Designing an antibody against a Bradyrhizobium biotin carboxyl carrier protein

A phenylalanine on a loop stands out in this binding site, among strands that mix small hydrophobic side chains with charged ones. The target is the biotin carboxyl carrier protein subunit of acetyl-CoA carboxylase from Bradyrhizobium, or possibly one domain of it. The binder is an antibody Fv with a heavy chain (HC) and a light chain (LC). All structures and outcomes here are computed predictions, untested by experiment.

Target sequence: MLMVETRIVAELSGRIISLSVGVGDKVGEGQEVAVVEAMKMEIPLASPVSGVVVGVFCQPDEMVSEGAPILSIKFASEEGSHDA

Starting design: VH: EVQLQESGPSLVKPSQTLSLTCSVTGDSKSSGVLSWIRKFPGNKLEYMGYILVEDMTFYHPSLKSRISITRDTSKNQHYLQLSSVTTEDTATYYCANIDGIYWGEGTLVTVSA VL: DIVLTQSPATLSVTPGDSVSLSCRASQSIYDYLHWYQQKSHESPRLLIKYASFLMSGIPSRFSGSGSGTDFTLSINSVETEDFGMYFCQQGRVDPWTFGGGTKLEIK

Predicted starting complex, target first:
């Protein structure tokens, strides 16, 4: 097993409504970790893996651009995963 | 804000164990997730390893037989132990948050007879 | 281990010049390449994460680009406080590794 990092990014420019996790927290695959408001919709973001949060790059109420990193997760993988 | 400070002896003899402490103040969540990095003479940097929640650790493969990274969450302290040191372990040792945003000031450890 | 090769090893410039520093990885690390600055007697300072994401508090004259194996740190109009060492670091897989550094010095 290799320890690898994956990243959750803003799919669209928007405003961070909430962050449910911080650096050091364990997360499960499919666990909601953030909510972003874009185009008047609240879009939940979920972890694609089970792992540990190793970076948080935004705060609630912050505007983020499309592609901006929101948080990163370190996990064990047989082969590396690519974040979206 | 998070502040990190390394402490420990500045001189260690070959074959002994190098022991360092990283004291963390500020954000309590990040105090449990730290890495250790060293800078050799000649400006080479090496990630030595890190510790995550529930004491999950990763060690650089070249160090795995000699390194231990631990913590005491009640004291907000992290510890590095490196056994069987040689002069090639002479370096400035840093602790840093796992994301690389906050670094300690670094402490020079010299291994010499 | 993923080897990061930085070039040039030393770059001598006059304040006001614009410069580019290269970092090349031995295998694809996608965009998991980060840039640090380290001045004499200071700790490393994170400038850029994920090849191009400029960290808060870092002057906009710094920018990064690249993906896969080839990465560039650019400094538009170098200022006197920019002289020092620059390191790239990959964060894709363990062990995380650093490049050998580029020294930016005054001509």
């Amino acid at each position: 097993m290799l320890m690898v990092e994956t990243r959750i990014v803003a799919e669209l420019s928007g405003r961070i409504i909430s962050l449910s996790v911080g650096v050091g927290d364990k997360v499960g695959e499919g666990q909601e970790v953030a909510v972003v408001e874009a185009m008047k919709m609240e879009i939940p973001l979920a972890s694609p893996v089970s792992g540990v949060v190793v970076g948080v790059f935004c705060q609630p109420d912050e505007m983020v651009s499309e592609g901006a990193p929101i948080l990163s997760i370190k996990f064990a993988s047989e082969e590396g995963s690519h974040d979206a | 804000e998070v502040q990190l400070q390394e402490s420990g002896p500045s001189l260690v003899k070959p074959s002994q164990t190098l022991s360092l402490t990283c004291s963390v103040t500020g954000d309590s969540k990040s105090s449990g997730v730290l890495s250790w990095i060293r800078k050799f003479p000649g400006n080479k940097l090496e990630y030595m390893g890190y510790i995550l929640v529930e004491d999950m650790t990763f060690y650089h493969p070249s160090l795995k037989s000699r390194i231990s990274i631990t913590r005491d969450t009640s004291k907000n302290q992290h510890y590095l132990q490196l056994s069987s040191v040689t002069t090639e372990d002479t370096a400035t040792y840093y602790c840093a948050n796992i994301d690389g945003i906050y670094w300690g000031e670094g402490t020079l450890v010299t291994v010499s007879a | 281990d993923i080897v990061l090769t930085q070039s040039p090893a030393t770059l001598s410039v006059t304040p006001g010049d614009s410069v580019s520093l290269s970092c090349r990885a031995s295998q694809s690390i996608y965009d998991y390449l980060h840039w640090y600055q380290q001045k004499s007697h200071e700790s490393p300072r994170l400038l850029i994460k994920y090849a191009s994401f400029l960290m808060s508090g870092i002057p906009s004259r710094f920018s990064g680009s690249g993906s896969g194996t080839d990465f560039t740190l650019s400094i538009n109009s170098v200022e006197t406080e920019d002289f020092g060492m620059y390191f790239c670091q990959q964060g894709r897989v363990d062990p995380w590794t650093f490049g050998g550094g580029t020294k930016l010095e005054i001509k």

Residues are numbered sequentially along each chain, not by an antibody numbering scheme. Each candidate is built on the baseline, the best design so far, and compared with it.

1. What happens when L goes to G at HC position 34 and R goes to N at LC position 92? HC L34, in CDR-H1, has no steady contact, while LC R92, in CDR-L3, hydrogen bonds to the backbone of target E5 and S81. The pair is predicted to boost binding and becomes the baseline. Neither new residue holds a steady contact, but HC M56 now packs on target M3, HC D99 on target G55 and HC I101 on target F57. The smaller side chains may let the loops settle closer, though neither mutation can be credited alone.

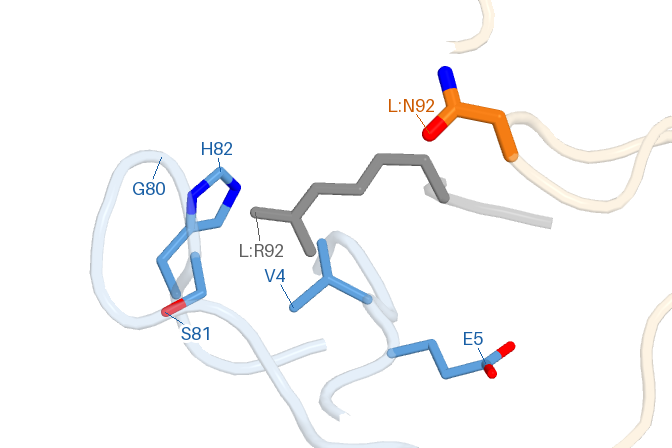
R to N at LC position 92 is shown near target V4, E5, S81 and H82, with the old side chain gray, the new one orange and target residues blue. Only one of the repeated predictions is pictured each time, with dashes for its possible hydrogen bonds; the text goes by what most predictions agree on, which may be fewer bonds.

2. How does I to V at HC position 101 fare? The isoleucine, in CDR-H3, rests against target F57. The mutation is predicted to weaken binding, so the baseline stands. Valine only grazes target V56. It is one carbon shorter, apparently too short to reach the ring.

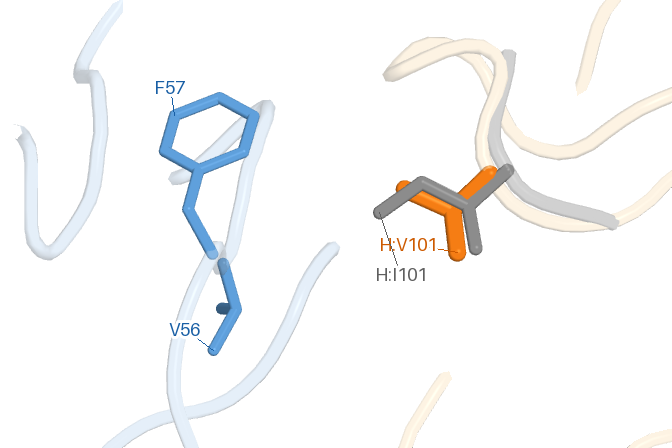
I to V at HC position 101 is shown with target V56 and F57.

3. What does I to M at HC position 98 do? This CDR-H3 isoleucine packs on target V54. Methionine is predicted to strengthen binding and is carried forward. It keeps that contact and also reaches target K74, although HC K29 stops packing on target D25. A longer, unbranched side chain probably suits a spot where it can span a valine and the hydrocarbon stem of a lysine.

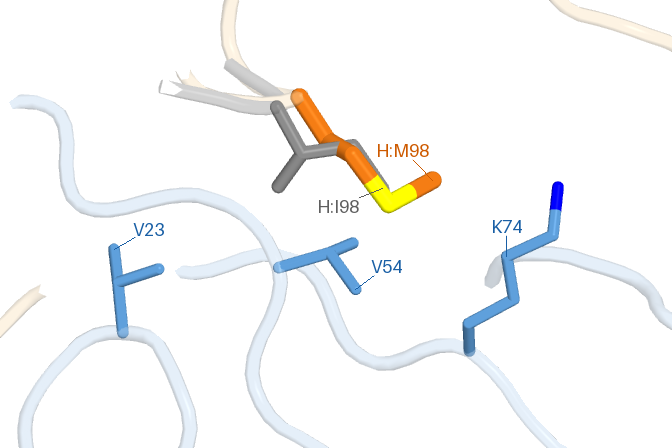
I to M at HC position 98 is shown with target V23, V54 and K74.

4. What follows from Y to S at LC position 32? The CDR-L1 tyrosine packs on target E5 and H82, hydrogen bonding to H82 and to the backbone of E5. Serine is predicted to diminish binding and is set aside. It merely brushes target R7, and LC Y50 loses its packing on target E5. A hydroxyl without the ring evidently lacks the reach and surface to fill this space.

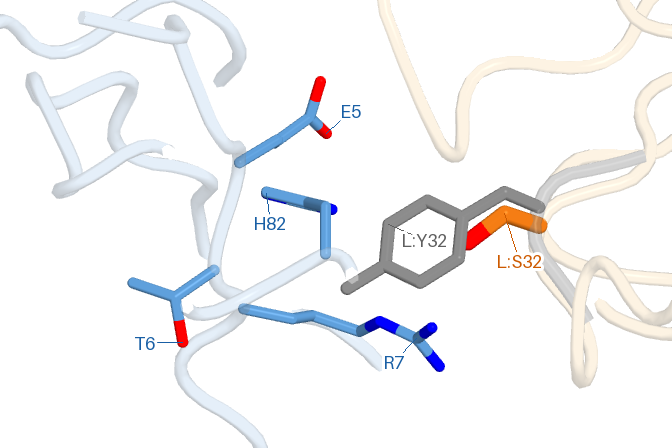
Y to S at LC position 32 is shown with target E5, T6, R7 and H82.

5. What comes of V to P at HC position 53 together with F to Q at LC position 53? HC V53, in CDR-H2, lies against target G24, K26 and V52, and LC F53, in CDR-L2, against target A68 and P69. Predicted binding is about the same, and the baseline is retained. Proline keeps target K26 and V52, while glutamine keeps target P69. Both mutations may matter little, or their effects may cancel.

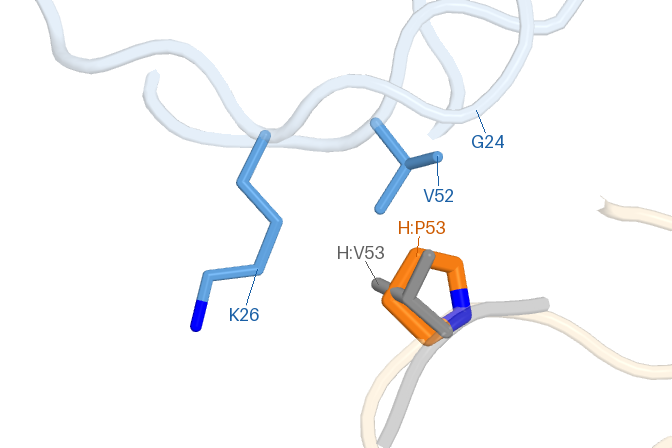
V to P at HC position 53 is shown with target G24, K26 and V52.

6. How does the interface respond to N to L at LC position 92? In the present baseline, the asparagine hydrogen bonds to target H82. The swap is predicted to weaken binding and is dropped. Leucine finds no steady partner, though LC W96 gains packing on target K74. Leucine is similar in size but has no polar group, so the lost hydrogen bond is the likely cost.

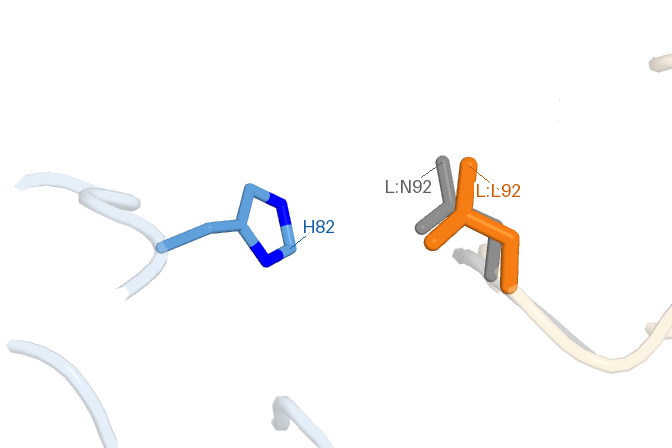
N to L at LC position 92 is shown with target H82.

7. What does I to V at HC position 101 do now that HC M98 is in place? The isoleucine still packs on target F57. Once again valine is predicted to diminish binding, and isoleucine stays. Valine has no lasting contact, and a new hydrogen bond from HC D99 to the backbone of target V56 does not appear to compensate. The repeat supports the idea that reach matters here.

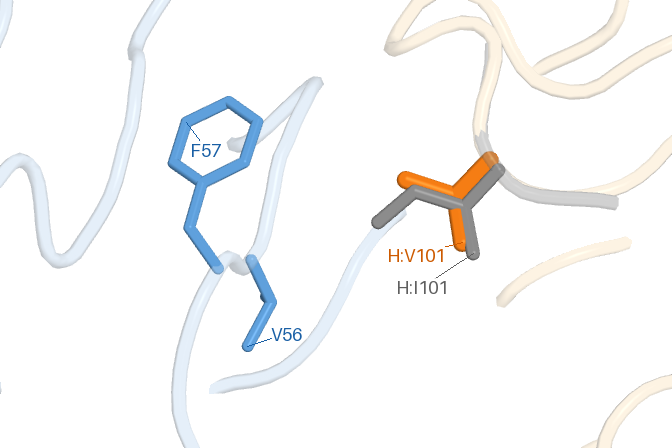
I to V at HC position 101 is shown beside target V56 and F57.

8. What is the effect of Y to L at LC position 50? This CDR-L2 tyrosine hydrogen bonds to target E5 and packs on target E5, R7, F57 and P69. Leucine is predicted to weaken binding sharply and is not kept. The complex can no longer be modelled with confidence, so the new contacts are unknown. Presumably leucine cannot replace a broad ring and hydroxyl that serve polar and hydrophobic neighbours at once.

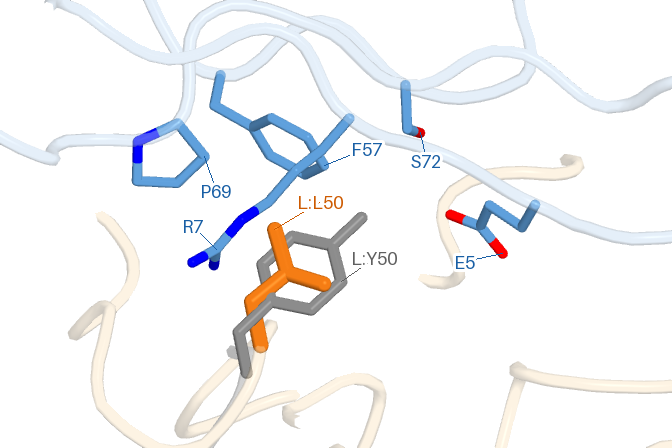
Y to L at LC position 50 is shown with target E5, R7, F57, P69 and S72.

9. How do L to P at HC position 52 and I to T at HC position 101 fare together? HC L52, in CDR-H2, lightly touches target M3, V52 and V54, while HC I101 packs on target F57. The combination is predicted to diminish binding, leaving the baseline unchanged. Proline still skims target V52 and V54, and threonine has no steady contact. Losing target F57 fits the valine results, but the proline may share the blame.

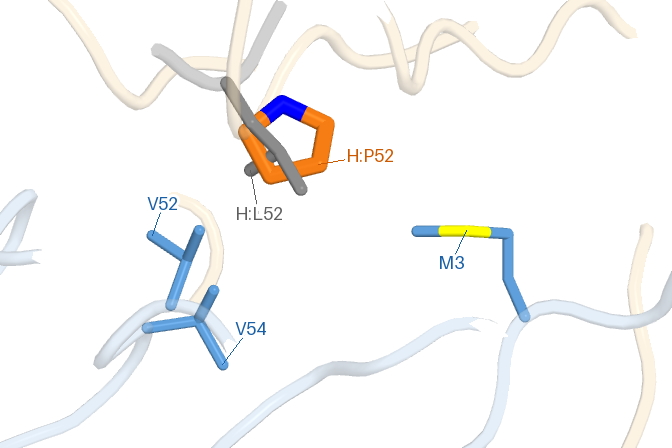
L to P at HC position 52 is shown with target M3, V52 and V54.

10. What happens with F to L at LC position 53? The phenylalanine covers target A68 and P69. This mutation is predicted to weaken binding and is discarded. Leucine retains only target P69, while HC L52 picks up target K74. The flat ring probably covers this loop better. Glutamine also lost target A68 in candidate 5, where the accompanying proline may have masked a cost.

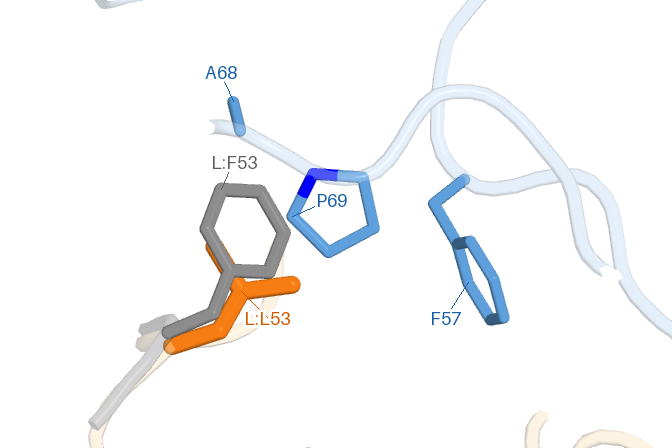
F to L at LC position 53 is shown with target F57, A68 and P69.

11. What does E to L at HC position 54 bring? The CDR-H2 glutamate barely meets target K26 in this baseline, though they form a salt bridge in the starting design. Leucine is predicted to diminish binding greatly, so glutamate remains. Leucine packs on target K26 and HC K29 regains packing on target D25, but HC M56 leaves target M3. Removing a negative charge beside a lysine is a plausible cause, yet the contacts do not fully explain so large a drop.

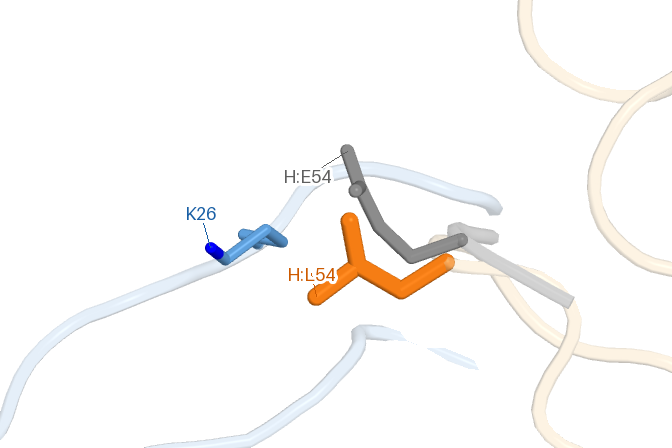
E to L at HC position 54 is shown with target K26.

12. What about V to P at HC position 53 with W to S at LC position 96? HC V53 packs on target G24, K26 and V52, while LC W96, in CDR-L3, only grazes target E5 and K74. Together they are predicted to strengthen binding, and both enter the baseline. Proline holds target K26 and V52, and serine makes no steady contact. In CDR-H1, HC K29 now packs on target D25 and HC S30 on target V23. A stiffer loop or the removal of bulk might improve the fit, but neither mutation is tested alone.

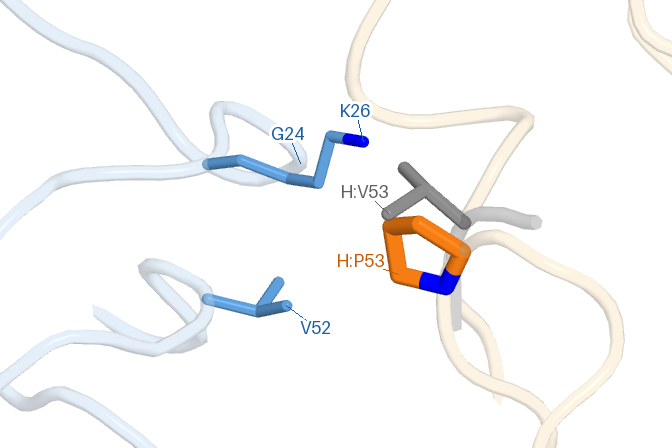
V to P at HC position 53 is shown beside target G24, K26 and V52.

13. What results from K to S at HC position 29 with F to Q at LC position 53? HC K29 packs on target D25 and forms a salt bridge with it, and LC F53 lies on target A68 and P69. The pair is predicted to weaken binding and is not adopted. Serine has no steady contact, and glutamine keeps only target P69. The missing charge pair, the reduced loop coverage or both could be responsible.

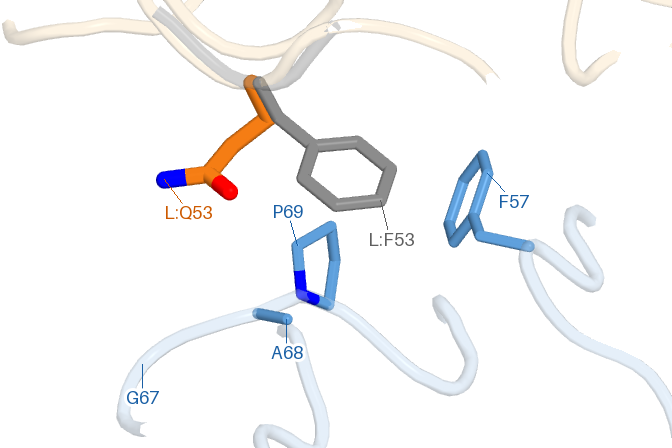
F to Q at LC position 53 is shown with target F57, G67, A68 and P69.

14. How do Y to Q at LC position 50 and D to G at LC position 94 affect the design? LC Y50 hydrogen bonds to target E5 amid its packing on target E5, R7, F57 and P69. LC D94, in CDR-L3, forms a salt bridge with target K74. These mutations are predicted to diminish binding severely, and the baseline holds. No reliable binding arrangement emerges. Candidate 8 suggests that losing the tyrosine could be enough, so the aspartate's share is unknown.

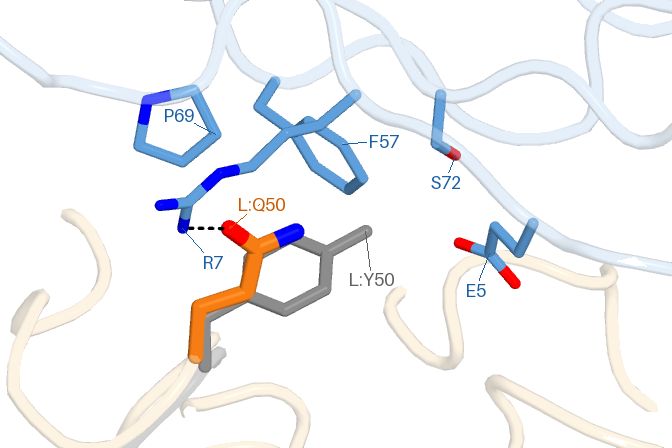
Y to Q at LC position 50 is shown with target E5, R7, F57, P69 and S72.

15. What does V to S at LC position 93 do? This CDR-L3 valine has no steady contact in the baseline. Serine is predicted to boost binding and is carried forward. It makes no steady contact either, but LC Y32 gains a hydrogen bond to target R7. The benefit seems indirect, perhaps a small shift in the neighbouring loops.

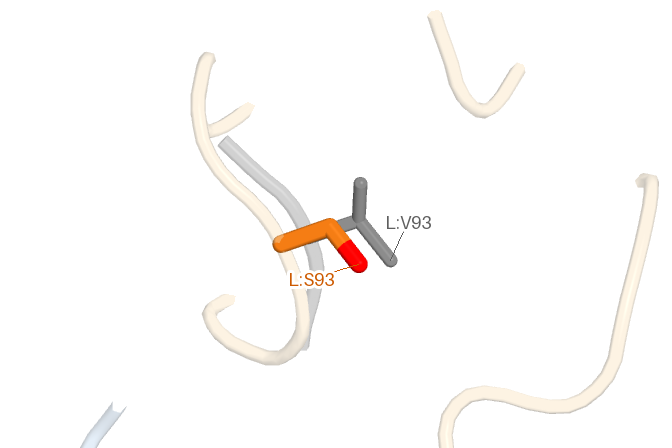
V to S at LC position 93 is shown, with no target residue close enough to be drawn.

16. What follows from D to W at LC position 31? The CDR-L1 aspartate forms a salt bridge with target R7. Tryptophan is predicted to weaken binding and is left out. It packs on target R7, but LC Y32 loses both its hydrogen bond and its packing there, and LC Y30 leaves target H82. The large ring probably disturbs its neighbours as well as giving up the charge pair.

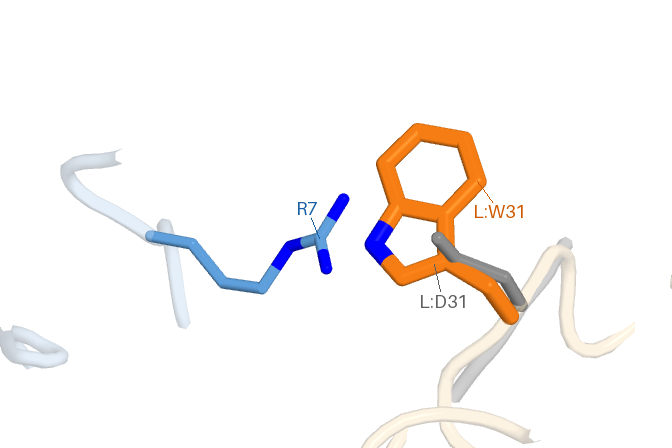
D to W at LC position 31 is shown with target R7.

17. What comes of M to L at LC position 55? The CDR-L2 methionine just brushes target F57. Predicted binding is essentially unchanged, so the baseline stays. Leucine touches target F57 just as lightly, and LC Y30 loses its packing on target H82. This peripheral position seems to accept either hydrophobic side chain.

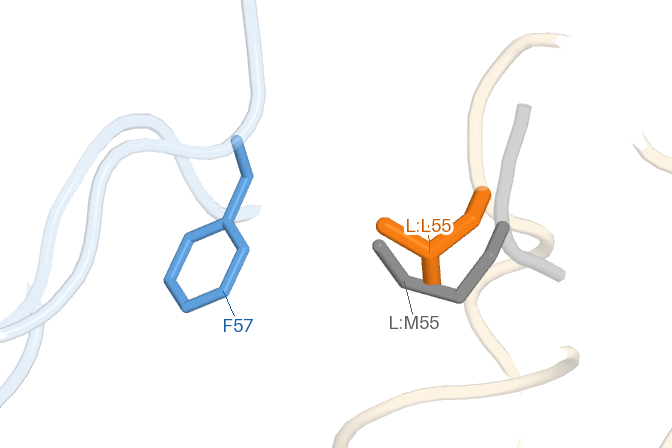
M to L at LC position 55 is shown with target F57.

The best design overall is candidate 15, which carries HC G34, P53 and M98 and LC N92, S93 and S96. It is predicted to bind far more strongly than the starting design, and its interface is modelled with confidence.

Final design: VH: EVQLQESGPSLVKPSQTLSLTCSVTGDSKSSGVGSWIRKFPGNKLEYMGYILPEDMTFYHPSLKSRISITRDTSKNQHYLQLSSVTTEDTATYYCANMDGIYWGEGTLVTVSA VL: DIVLTQSPATLSVTPGDSVSLSCRASQSIYDYLHWYQQKSHESPRLLIKYASFLMSGIPSRFSGSGSGTDFTLSINSVETEDFGMYFCQQGNSDPSTFGGGTKLEIK

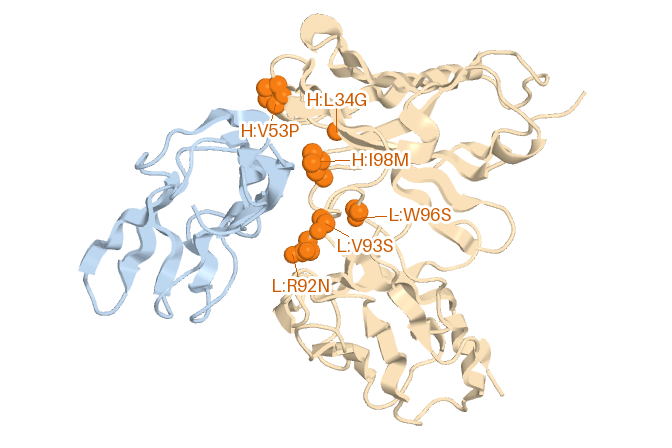
The final complex is shown with the target pale blue, the binder pale orange and the side chains that differ from the start as orange spheres.

The predictions favor tyrosines at LC positions 50 and 32, which combine packing with hydrogen bonds around target E5 and R7. They favor hydrophobic side chains with enough reach: isoleucine at HC position 101 for target F57, methionine at HC position 98 for target V54 and K74, and phenylalanine at LC position 53 for the loop at target A68 and P69. Target H82 appears to suit a polar partner such as LC N92.

They also favor opposite charges, with LC D31 facing target R7 and HC E54 facing target K26. HC K29 with target D25 and LC D94 with target K74 follow the same pattern, though neither is tested alone. Smaller residues at HC position 34 and LC positions 93 and 96, and proline at HC position 53, accompany predicted gains, but only LC S93 is isolated. What the predictions disfavor is removing the aromatic rings at LC positions 32, 50 and 53, shortening the side chain at HC position 101, and trading a charged or hydrogen-bonding partner for hydrophobic bulk.